Substitutions in an antibody Fv against a thiamine-binding protein domain

The target, a thiamine-binding protein domain-containing protein from Actinomycetota (possibly one domain of it): MADITIEFTIEPFTDGAPGAHVTRAIEAVEALGISVEIGPFGSTVRVDETRAGEVLSALTTAAYANGATHVTIDTEKSASA

The starting Fv: VH: QVQLQESGPGLVKPSETLSLTCTVSGFSVTSALLHWVRQAPGKGLEWLGVIFAGGGTLYNTPFTSRLTISVDTSKNQFSLKLSSVTAADTAVYYCARGAAHYFKHWGQGTLVTVSS VL: EIVLTQSPDFQSVTPKEKVTITCRASQSIGSNLHWYQQKPDQSPKLLIKHATELQSGIPSRFSGSGSGTDFTLTINSLEAEDAATYYCQQASKSPATFGQGTKLEIK

A model of the two together, with the target as the first chain:
Amino acid sequence: MADITIEFTIEPFTDGAPGAHVTRAIEAVEALGISVEIGPFGSTVRVDETRAGEVLSALTTAAYANGATHVTIDTEKSASA
Amino acid sequence: QVQLQESGPGLVKPSETLSLTCTVSGFSVTSALLHWVRQAPGKGLEWLGVIFAGGGTLYNTPFTSRLTISVDTSKNQFSLKLSSVTAADTAVYYCARGAAHYFKHWGQGTLVTVSS
Amino acid sequence: EIVLTQSPDFQSVTPKEKVTITCRASQSIGSNLHWYQQKPDQSPKLLIKHATELQSGIPSRFSGSGSGTDFTLTINSLEAEDAATYYCQQASKSPATFGQGTKLEIK
Repeated sequence: MADITIEFTIEPFTDGAPGAHVTRAIEAVEALGISVEIGPFGSTVRVDETRAGEVLSALTTAAYANGATHVTIDTEKSASA
Repeated sequence: QVQLQESGPGLVKPSETLSLTCTVSGFSVTSALLHWVRQAPGKGLEWLGVIFAGGGTLYNTPFTSRLTISVDTSKNQFSLKLSSVTAADTAVYYCARGAAHYFKHWGQGTLVTVSS
Repeated sequence: EIVLTQSPDFQSVTPKEKVTITCRASQSIGSNLHWYQQKPDQSPKLLIKHATELQSGIPSRFSGSGSGTDFTLTINSLEAEDAATYYCQQASKSPATFGQGTKLEIK
């Protein structure tokens, strides 16, 4: 059950076509079998808490290897009603 | 805990520059996405722009020539400057901390009236 | 720009009743649809994020549903303090945009 939301922003940010630092990071997360929701301010994934560290490692490694200058990450456990 | 507070003049003359500051506590301006959103009296919400944690900016298209968002890390503040204002810029202005797709925390808002 | 159209614009409601508010996007936004409550003279308050996820501290009588272009906010047992204006918002594409708002008043 996906109970951790990970939101991330990879800079430099471009409006429109994202650079390799963004596309490679998203691809690295998707290679783990995890869907990424992409937006103009950043991206979101939802994962089980046992996989959250794996996602953070993949996205940050790929981002900085491909020209990122800053990565902002926010994680939150879901509040179920 | 997390708080944002807008400050600045409530009255600005037409053609002048509207200038507001948002003072932030409970987090660093360098660790979050920081937005300005406004609401004209009796109207809906309009996103103005964002400054990213690393300093990049993105502005809503109508404002690209008039809007500057900047950060002062030493004071843990970020600011808005909107040049060449008209009565159409009269609104409540909110600063907000953003996530990737939505706005997590909002300031209380400050009314700015553009009038002679 | 993605236009969000809410329905209804206004609704007079009775406490303890179920209330449904809809938001329709001009193109698919996946689950990138978020709901805010704004009480008179207050700033917006996040209720629901990513279409269905209840924000921490929000009463469980609020829920969200939908994906793609059609989304719903539901208040399952309305309370008097729920009188407010409700906005949907997206940031699937720049610029971030809001619906025009739905005002709920208590009868």

The site spans the target's strands, including Glu7, Thr9, Glu11, Arg46 and His70, and loops bearing Phe13, Pro40 and Phe41. Binder residues are marked HC (heavy chain) or LC (light chain), and unmarked residues belong to the target. Numbering is sequential along each chain and follows no antibody scheme. All structures and effects on binding are computed rather than measured. Each design is built on and compared with the best so far, called the reference.

HC Phe52Tyr + HC Gly54Leu, both in CDR-H2, gives a predicted gain and becomes the reference. HC Tyr52 trades contact with Phe41 for a hydrogen bond to the Pro40 backbone. HC Leu54 keeps the glycine's backbone hydrogen bond to Glu11 and adds a side chain against Glu11 and His70, while the HC Ala53 backbone also bonds to Glu11. The added burial may help, but the two effects are not separated.

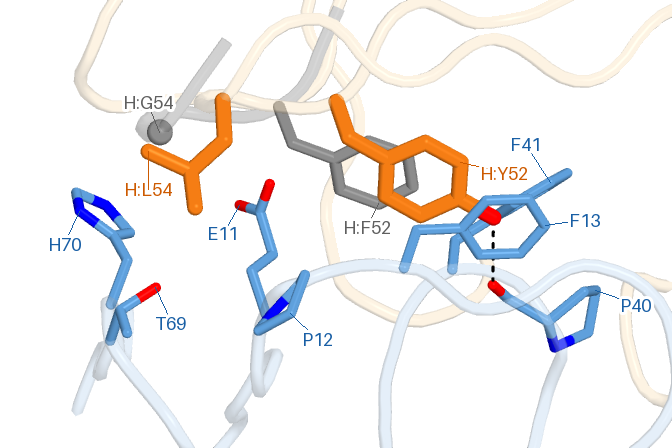
HC Phe52Tyr + HC Gly54Leu, with old side chains gray, new ones orange and target residues, including Glu11, Pro40, Phe41 and His70, blue. Here and below, any dashes link polar atoms that lie close in one sampled model; the text goes by what most predictions agree on, which may be fewer bonds.

LC Ser31Arg + LC Ser92Met leaves predicted binding about the same, and the reference stands. In CDR-L1, the arginine reaches Arg46, where like charges may offset the added contact. The CDR-L3 methionine, like the serine before it, only grazes Ile38 through Pro40.

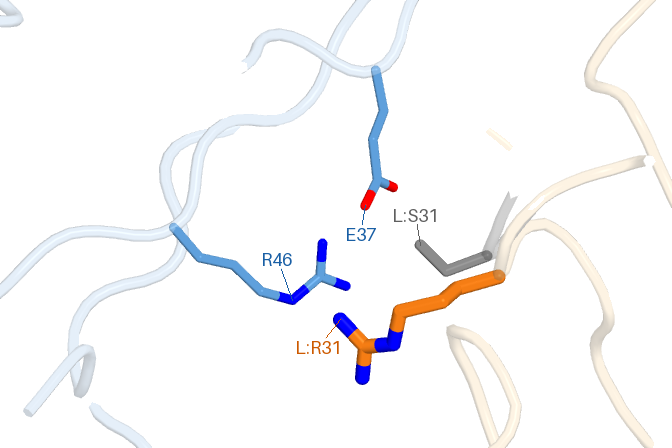
LC Ser31Arg with Glu37 and Arg46.

HC His35Phe + LC Lys93Asp is disfavored by the calculation. Either ring at HC 35, in CDR-H1, meets Phe41, and LC 93 stays at the margin of Pro40. Other HC residues even gain contact with Phe41 and Glu7, so the contacts do not explain the loss.

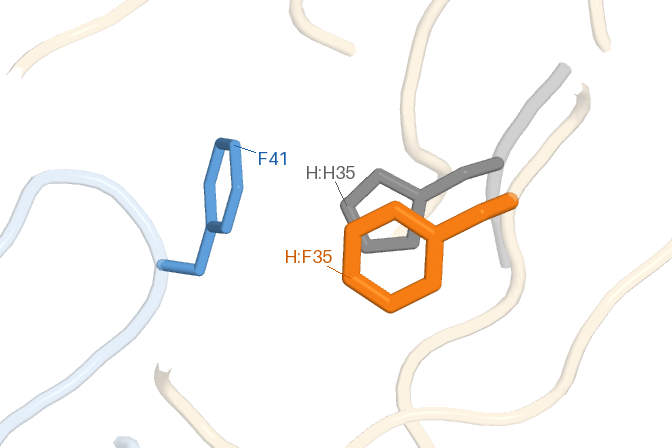
HC His35Phe beside Phe41.

HC Leu58Ile + HC Ala100Gly is predicted to weaken binding. The isoleucine retains Phe13 and adds Phe41, but the CDR-H3 glycine gives up the alanine's fit against Glu7, Gly42 and Ser43. Losing that methyl group and loosening the loop may outweigh new hydrogen bonds elsewhere.

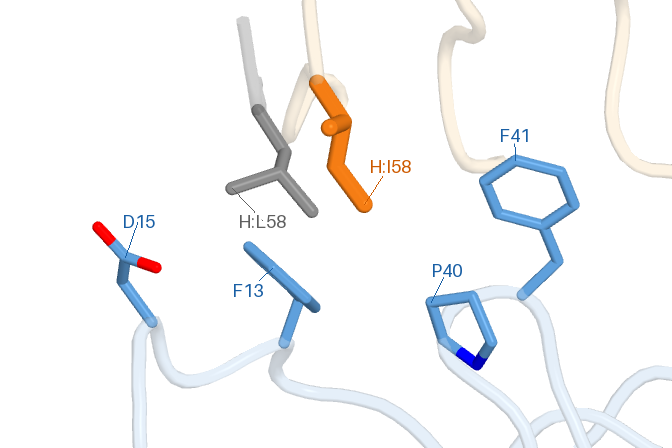
HC Leu58Ile with Phe13, Asp15, Pro40 and Phe41.

HC His35Ile + HC Tyr52Gln produces a large predicted loss. HC Ile35 has no steady contact with Phe41, and HC Gln52 keeps only Phe13, dropping Thr9, Glu11 and the bond to Pro40. Both substitutions remove a ring, which probably leaves this region poorly filled.

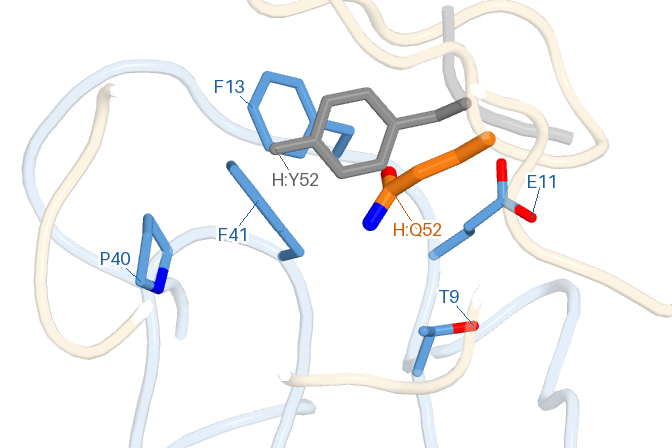
HC Tyr52Gln with Thr9, Glu11, Phe13, Pro40 and Phe41.

HC Ser31Asn + HC Tyr52Phe is predicted to strengthen binding and is carried forward. The restored phenylalanine gives up the Pro40 hydrogen bond and regains Phe41, suggesting that aromatic contact is worth more here than the hydroxyl. HC Asn31, in CDR-H1, only brushes His70 and Thr72, though it may also contribute.

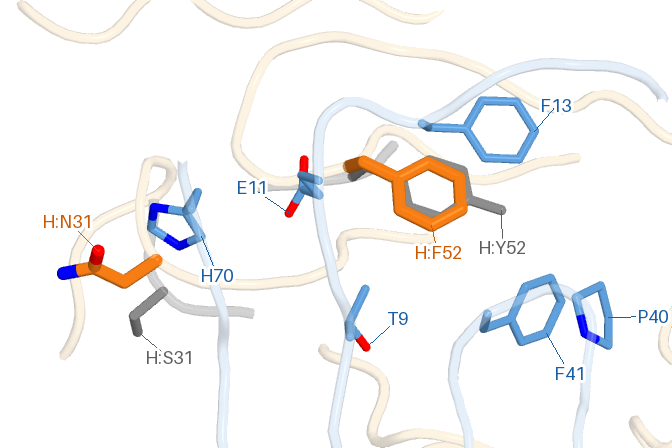
HC Ser31Asn + HC Tyr52Phe with Thr9, Glu11, Phe13, Phe41 and His70.

HC Val50Asp + HC Leu58Phe is strongly disfavored by the calculation, which finds no reliable binding arrangement. In the reference, HC Val50 lies against Phe41 and HC Leu58 against Phe13. Burying a carboxylate beside Phe41 is a plausible cost, as is crowding by the larger ring.

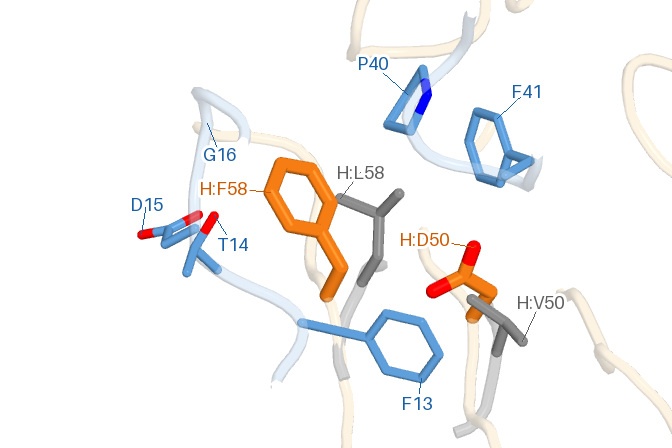
HC Val50Asp + HC Leu58Phe with Phe13, Asp15, Pro40 and Phe41.

HC Leu54Gly + HC Leu58Arg is predicted to destabilize the complex markedly. The arginine keeps Phe13 and forms a salt bridge with Asp15, but the glycine removes the side chain covering Glu11 and His70. Hydrogen bonds from HC Ala53 to Glu11 and LC His50 to Glu7 also disappear. An exposed salt bridge apparently cannot compensate.

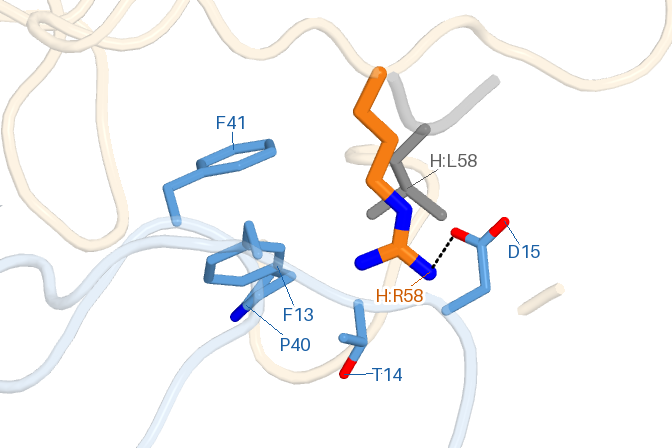
HC Leu58Arg with Phe13, Asp15, Pro40 and Phe41.

With HC Ala100Ile + LC Leu54Met, the predicted loss is large. LC 54 remains off the interface. HC Ile100 gains Phe8, Phe41 and a backbone hydrogen bond to Glu7, but HC Tyr102 loses its hold on Glu7, hydrogen bond included. The branched side chain may displace its CDR-H3 neighbor.

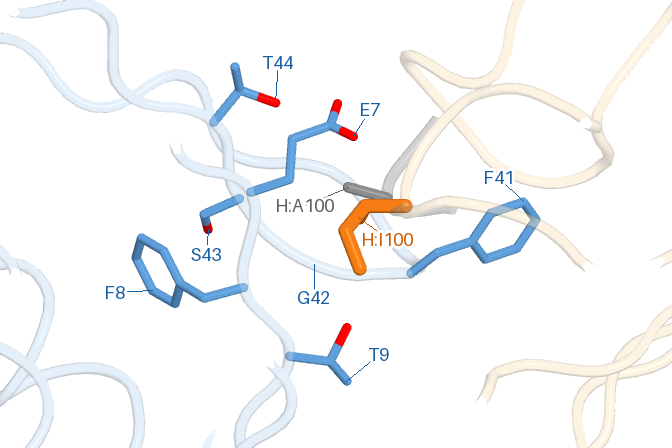
HC Ala100Ile with Glu7, Phe8, Phe41 and Gly42.

HC Leu54His + LC His50Asn is predicted to weaken binding greatly. HC His54 hydrogen-bonds to His70 and keeps its backbone bond to Glu11, but no longer rests against that glutamate. In CDR-L2, the shorter LC Asn50 loses the bond to Glu7 and the contact with Thr44, and LC Glu53 releases Thr5. Either substitution could be responsible.

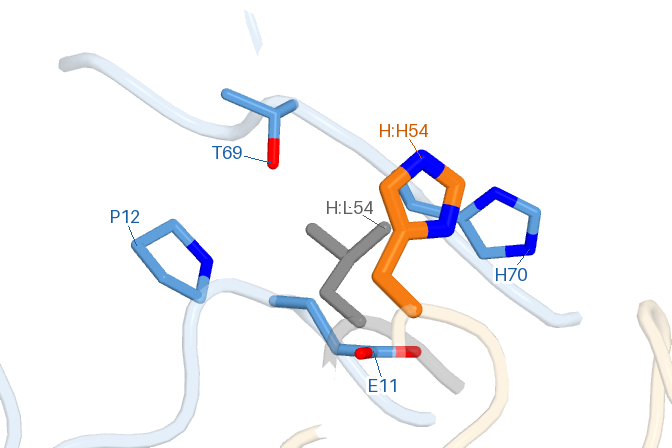
HC Leu54His with Glu11, Pro12, Thr69 and His70.

HC Leu33Gln + HC Ala53Pro gives a predicted loss. In CDR-H1, the leucine lies against Thr9 and Phe41, and the glutamine hydrogen-bonds to Thr9 and the Phe41 backbone. Proline, lacking an amide hydrogen, loses the alanine's backbone bond to Glu11, and HC Phe52 also parts from Glu11. That disruption may outweigh the new bonds.

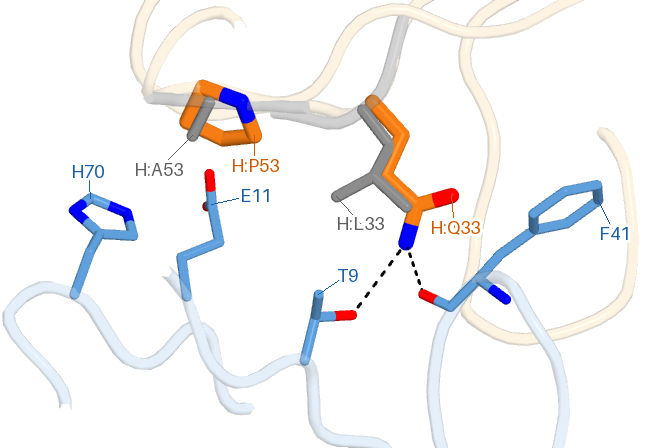
HC Leu33Gln + HC Ala53Pro with Thr9, Glu11, Phe41 and His70.

LC Glu53Leu + LC Ala91Gly is neutral in the calculation and is not kept. The leucine cannot make the glutamate's hydrogen bond to Thr5 and only skims Thr5, Arg46 and Ala81, while the CDR-L3 glycine loses Phe41. Neither lost contact appears essential.

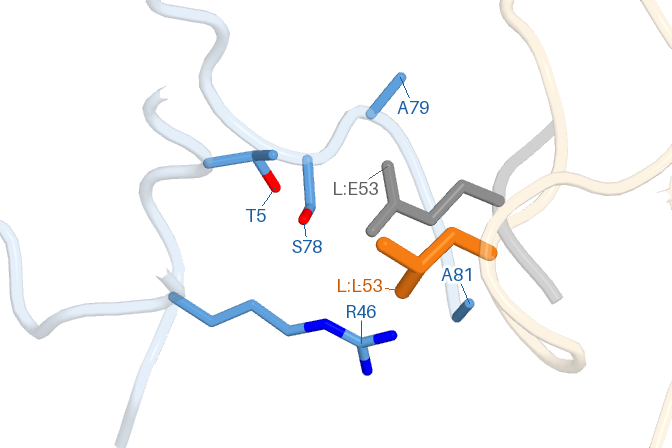
LC Glu53Leu with Thr5, Arg46 and Ala81.

HC Leu54Glu + LC Lys93Val makes no appreciable predicted difference, so the reference is unchanged. HC Glu54 preserves the leucine's contacts with Glu11 and His70 and hydrogen-bonds to Thr69, perhaps balancing repulsion from Glu11. The position therefore seems not to require a hydrophobic residue. LC Val93 remains peripheral to Pro40.

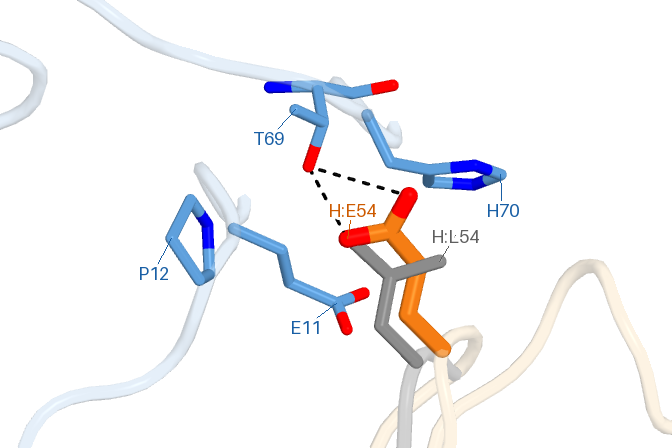
HC Leu54Glu with Glu11, Pro12, Thr69 and His70.

HC Ala99Asp + LC Ser94Trp is heavily disfavored by the calculation. No dependable complex emerges, so any explanation rests on the reference. There, HC Ala99 lies near Glu7 and Phe41, an unpromising setting for a negative charge, and LC Ser94 sits against Pro40, where tryptophan may not fit.

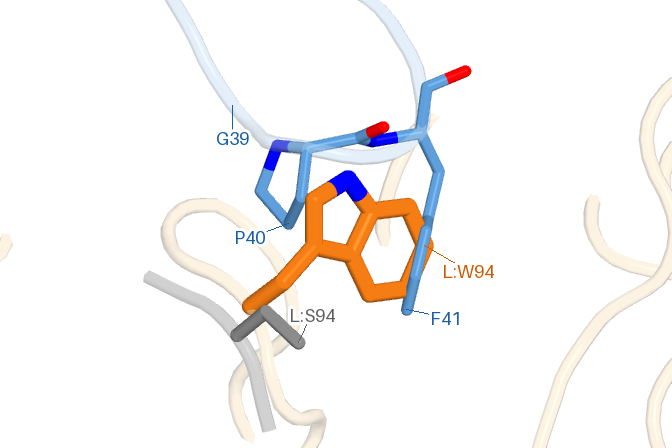
LC Ser94Trp laid onto the reference pose, with Gly39, Pro40 and Phe41.

HC Leu33Tyr + LC Leu54Trp brings a large predicted loss. The tyrosine hydrogen-bonds to Thr9 and reaches Thr72 but leaves Phe41, while the tryptophan makes a new contact with Ala81. HC Phe52 loses Glu11 and LC His50 loses its bond to Glu7, suggesting that the added bulk shifts the interface.

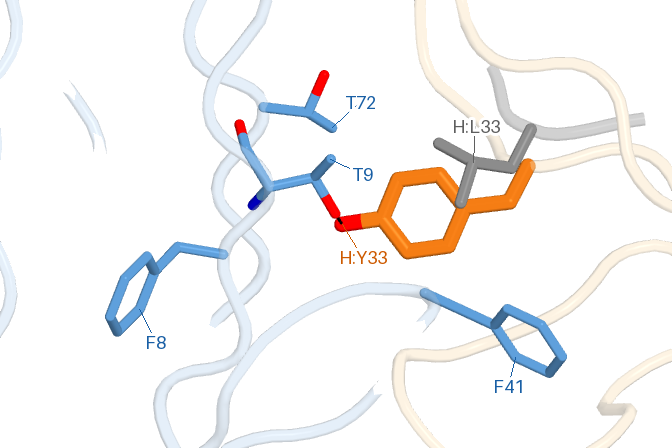
HC Leu33Tyr with Phe8, Thr9, Phe41 and Thr72.

LC Thr52Asp + LC Glu53Leu is predicted to stabilize the complex and becomes the reference. Where the threonine had no lasting contact, LC Asp52 forms a salt bridge with Arg46. LC Leu53 gives up the Thr5 bond and lies against the same arginine. Because this leucine was earlier part of a neutral design, the gain plausibly comes from the aspartate or from the pair acting together.

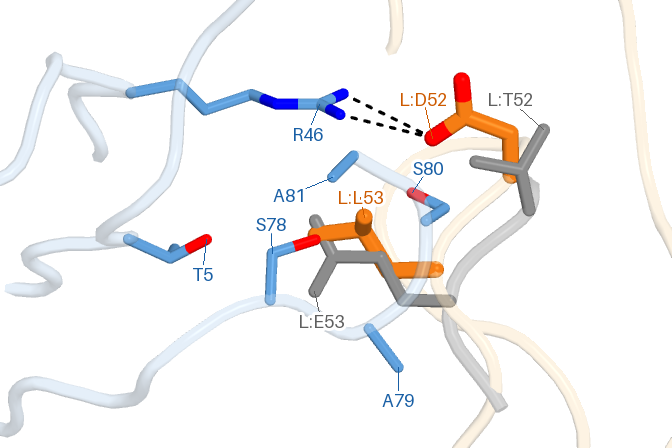
LC Thr52Asp + LC Glu53Leu with Thr5, Arg46 and Ser78 through Ala81.

HC His101Thr + LC Asp52Glu is predicted to destabilize the complex. The longer acid keeps the Arg46 salt bridge. The threonine, however, loses the histidine's contact with Ser43 and its hydrogen bonds to Thr44 and the Glu37 backbone, making the shortened CDR-H3 side chain the likelier cause.

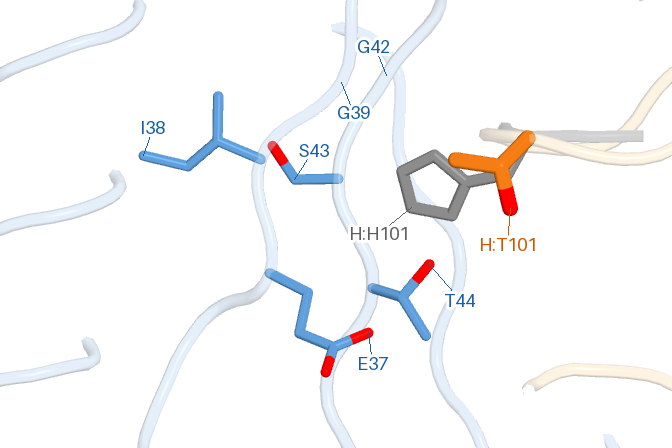
HC His101Thr with Glu37, Gly42, Ser43 and Thr44.

HC Leu33Gln + LC Lys93Glu leaves predicted binding essentially unchanged and is not adopted. The glutamine exchanges nonpolar contacts for hydrogen bonds to Thr9 and the Phe41 backbone, and LC Glu93 hardly engages Pro40. This apparent tolerance points to the proline as the more probable liability in HC Leu33Gln + HC Ala53Pro.

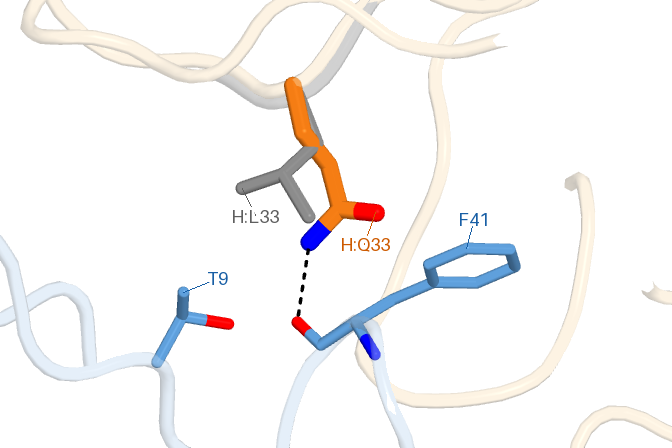
HC Leu33Gln with Thr9 and Phe41.

The best design overall carries HC Ser31Asn + HC Gly54Leu + LC Thr52Asp + LC Glu53Leu. It shows a large predicted gain over the starting Fv, and its interface is modelled with confidence.

Its sequence: VH: QVQLQESGPGLVKPSETLSLTCTVSGFSVTNALLHWVRQAPGKGLEWLGVIFALGGTLYNTPFTSRLTISVDTSKNQFSLKLSSVTAADTAVYYCARGAAHYFKHWGQGTLVTVSS VL: EIVLTQSPDFQSVTPKEKVTITCRASQSIGSNLHWYQQKPDQSPKLLIKHADLLQSGIPSRFSGSGSGTDFTLTINSLEAEDAATYYCQQASKSPATFGQGTKLEIK

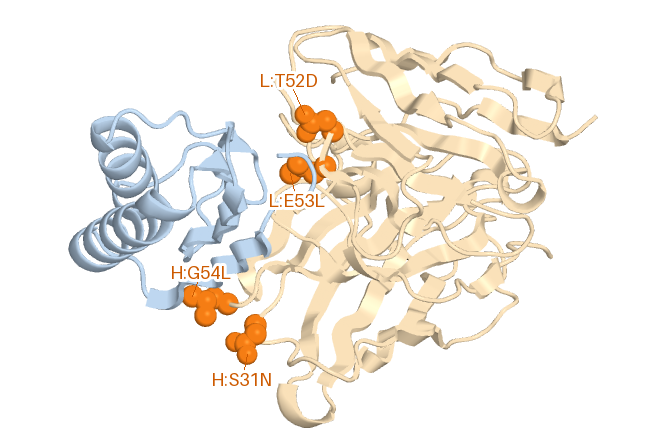
The whole final complex, with the target pale blue, the binder pale orange and the side chains that differ from the start as orange spheres.

The predictions favor a close-fitting, largely nonpolar enclosure for Phe41, built from HC Leu33, HC His35, HC Trp47, HC Val50 and HC Phe52 together with LC Ala91 and LC Ala96. In CDR-H2, they favor a backbone free to hydrogen-bond to Glu11, a side chain at HC 54 that covers both Glu11 and His70, and leucine at HC 58 against Phe13. In CDR-H3, they favor alanine at HC 100, histidine at HC 101 to reach Glu37 and Thr44, and tyrosine at HC 102 to share Glu7 with LC His50. Around this core, the preferred design matches charges: HC Lys104 with Asp74, LC Lys49 with Glu76, and LC Asp52, flanked by leucine, with Arg46.

Because the substitutions come in pairs, individual liabilities are inferred. The predictions argue against acids at HC 50 or HC 99, large aromatics at HC 33 or LC 94, proline at HC 53, and either glycine or a bulky residue at HC 100. They also discourage removing the ring at HC 52 or replacing the histidines at HC 35, HC 101 and LC 50. Peripheral positions such as LC 92 and LC 93 appear more tolerant, but offer no predicted gain in these designs.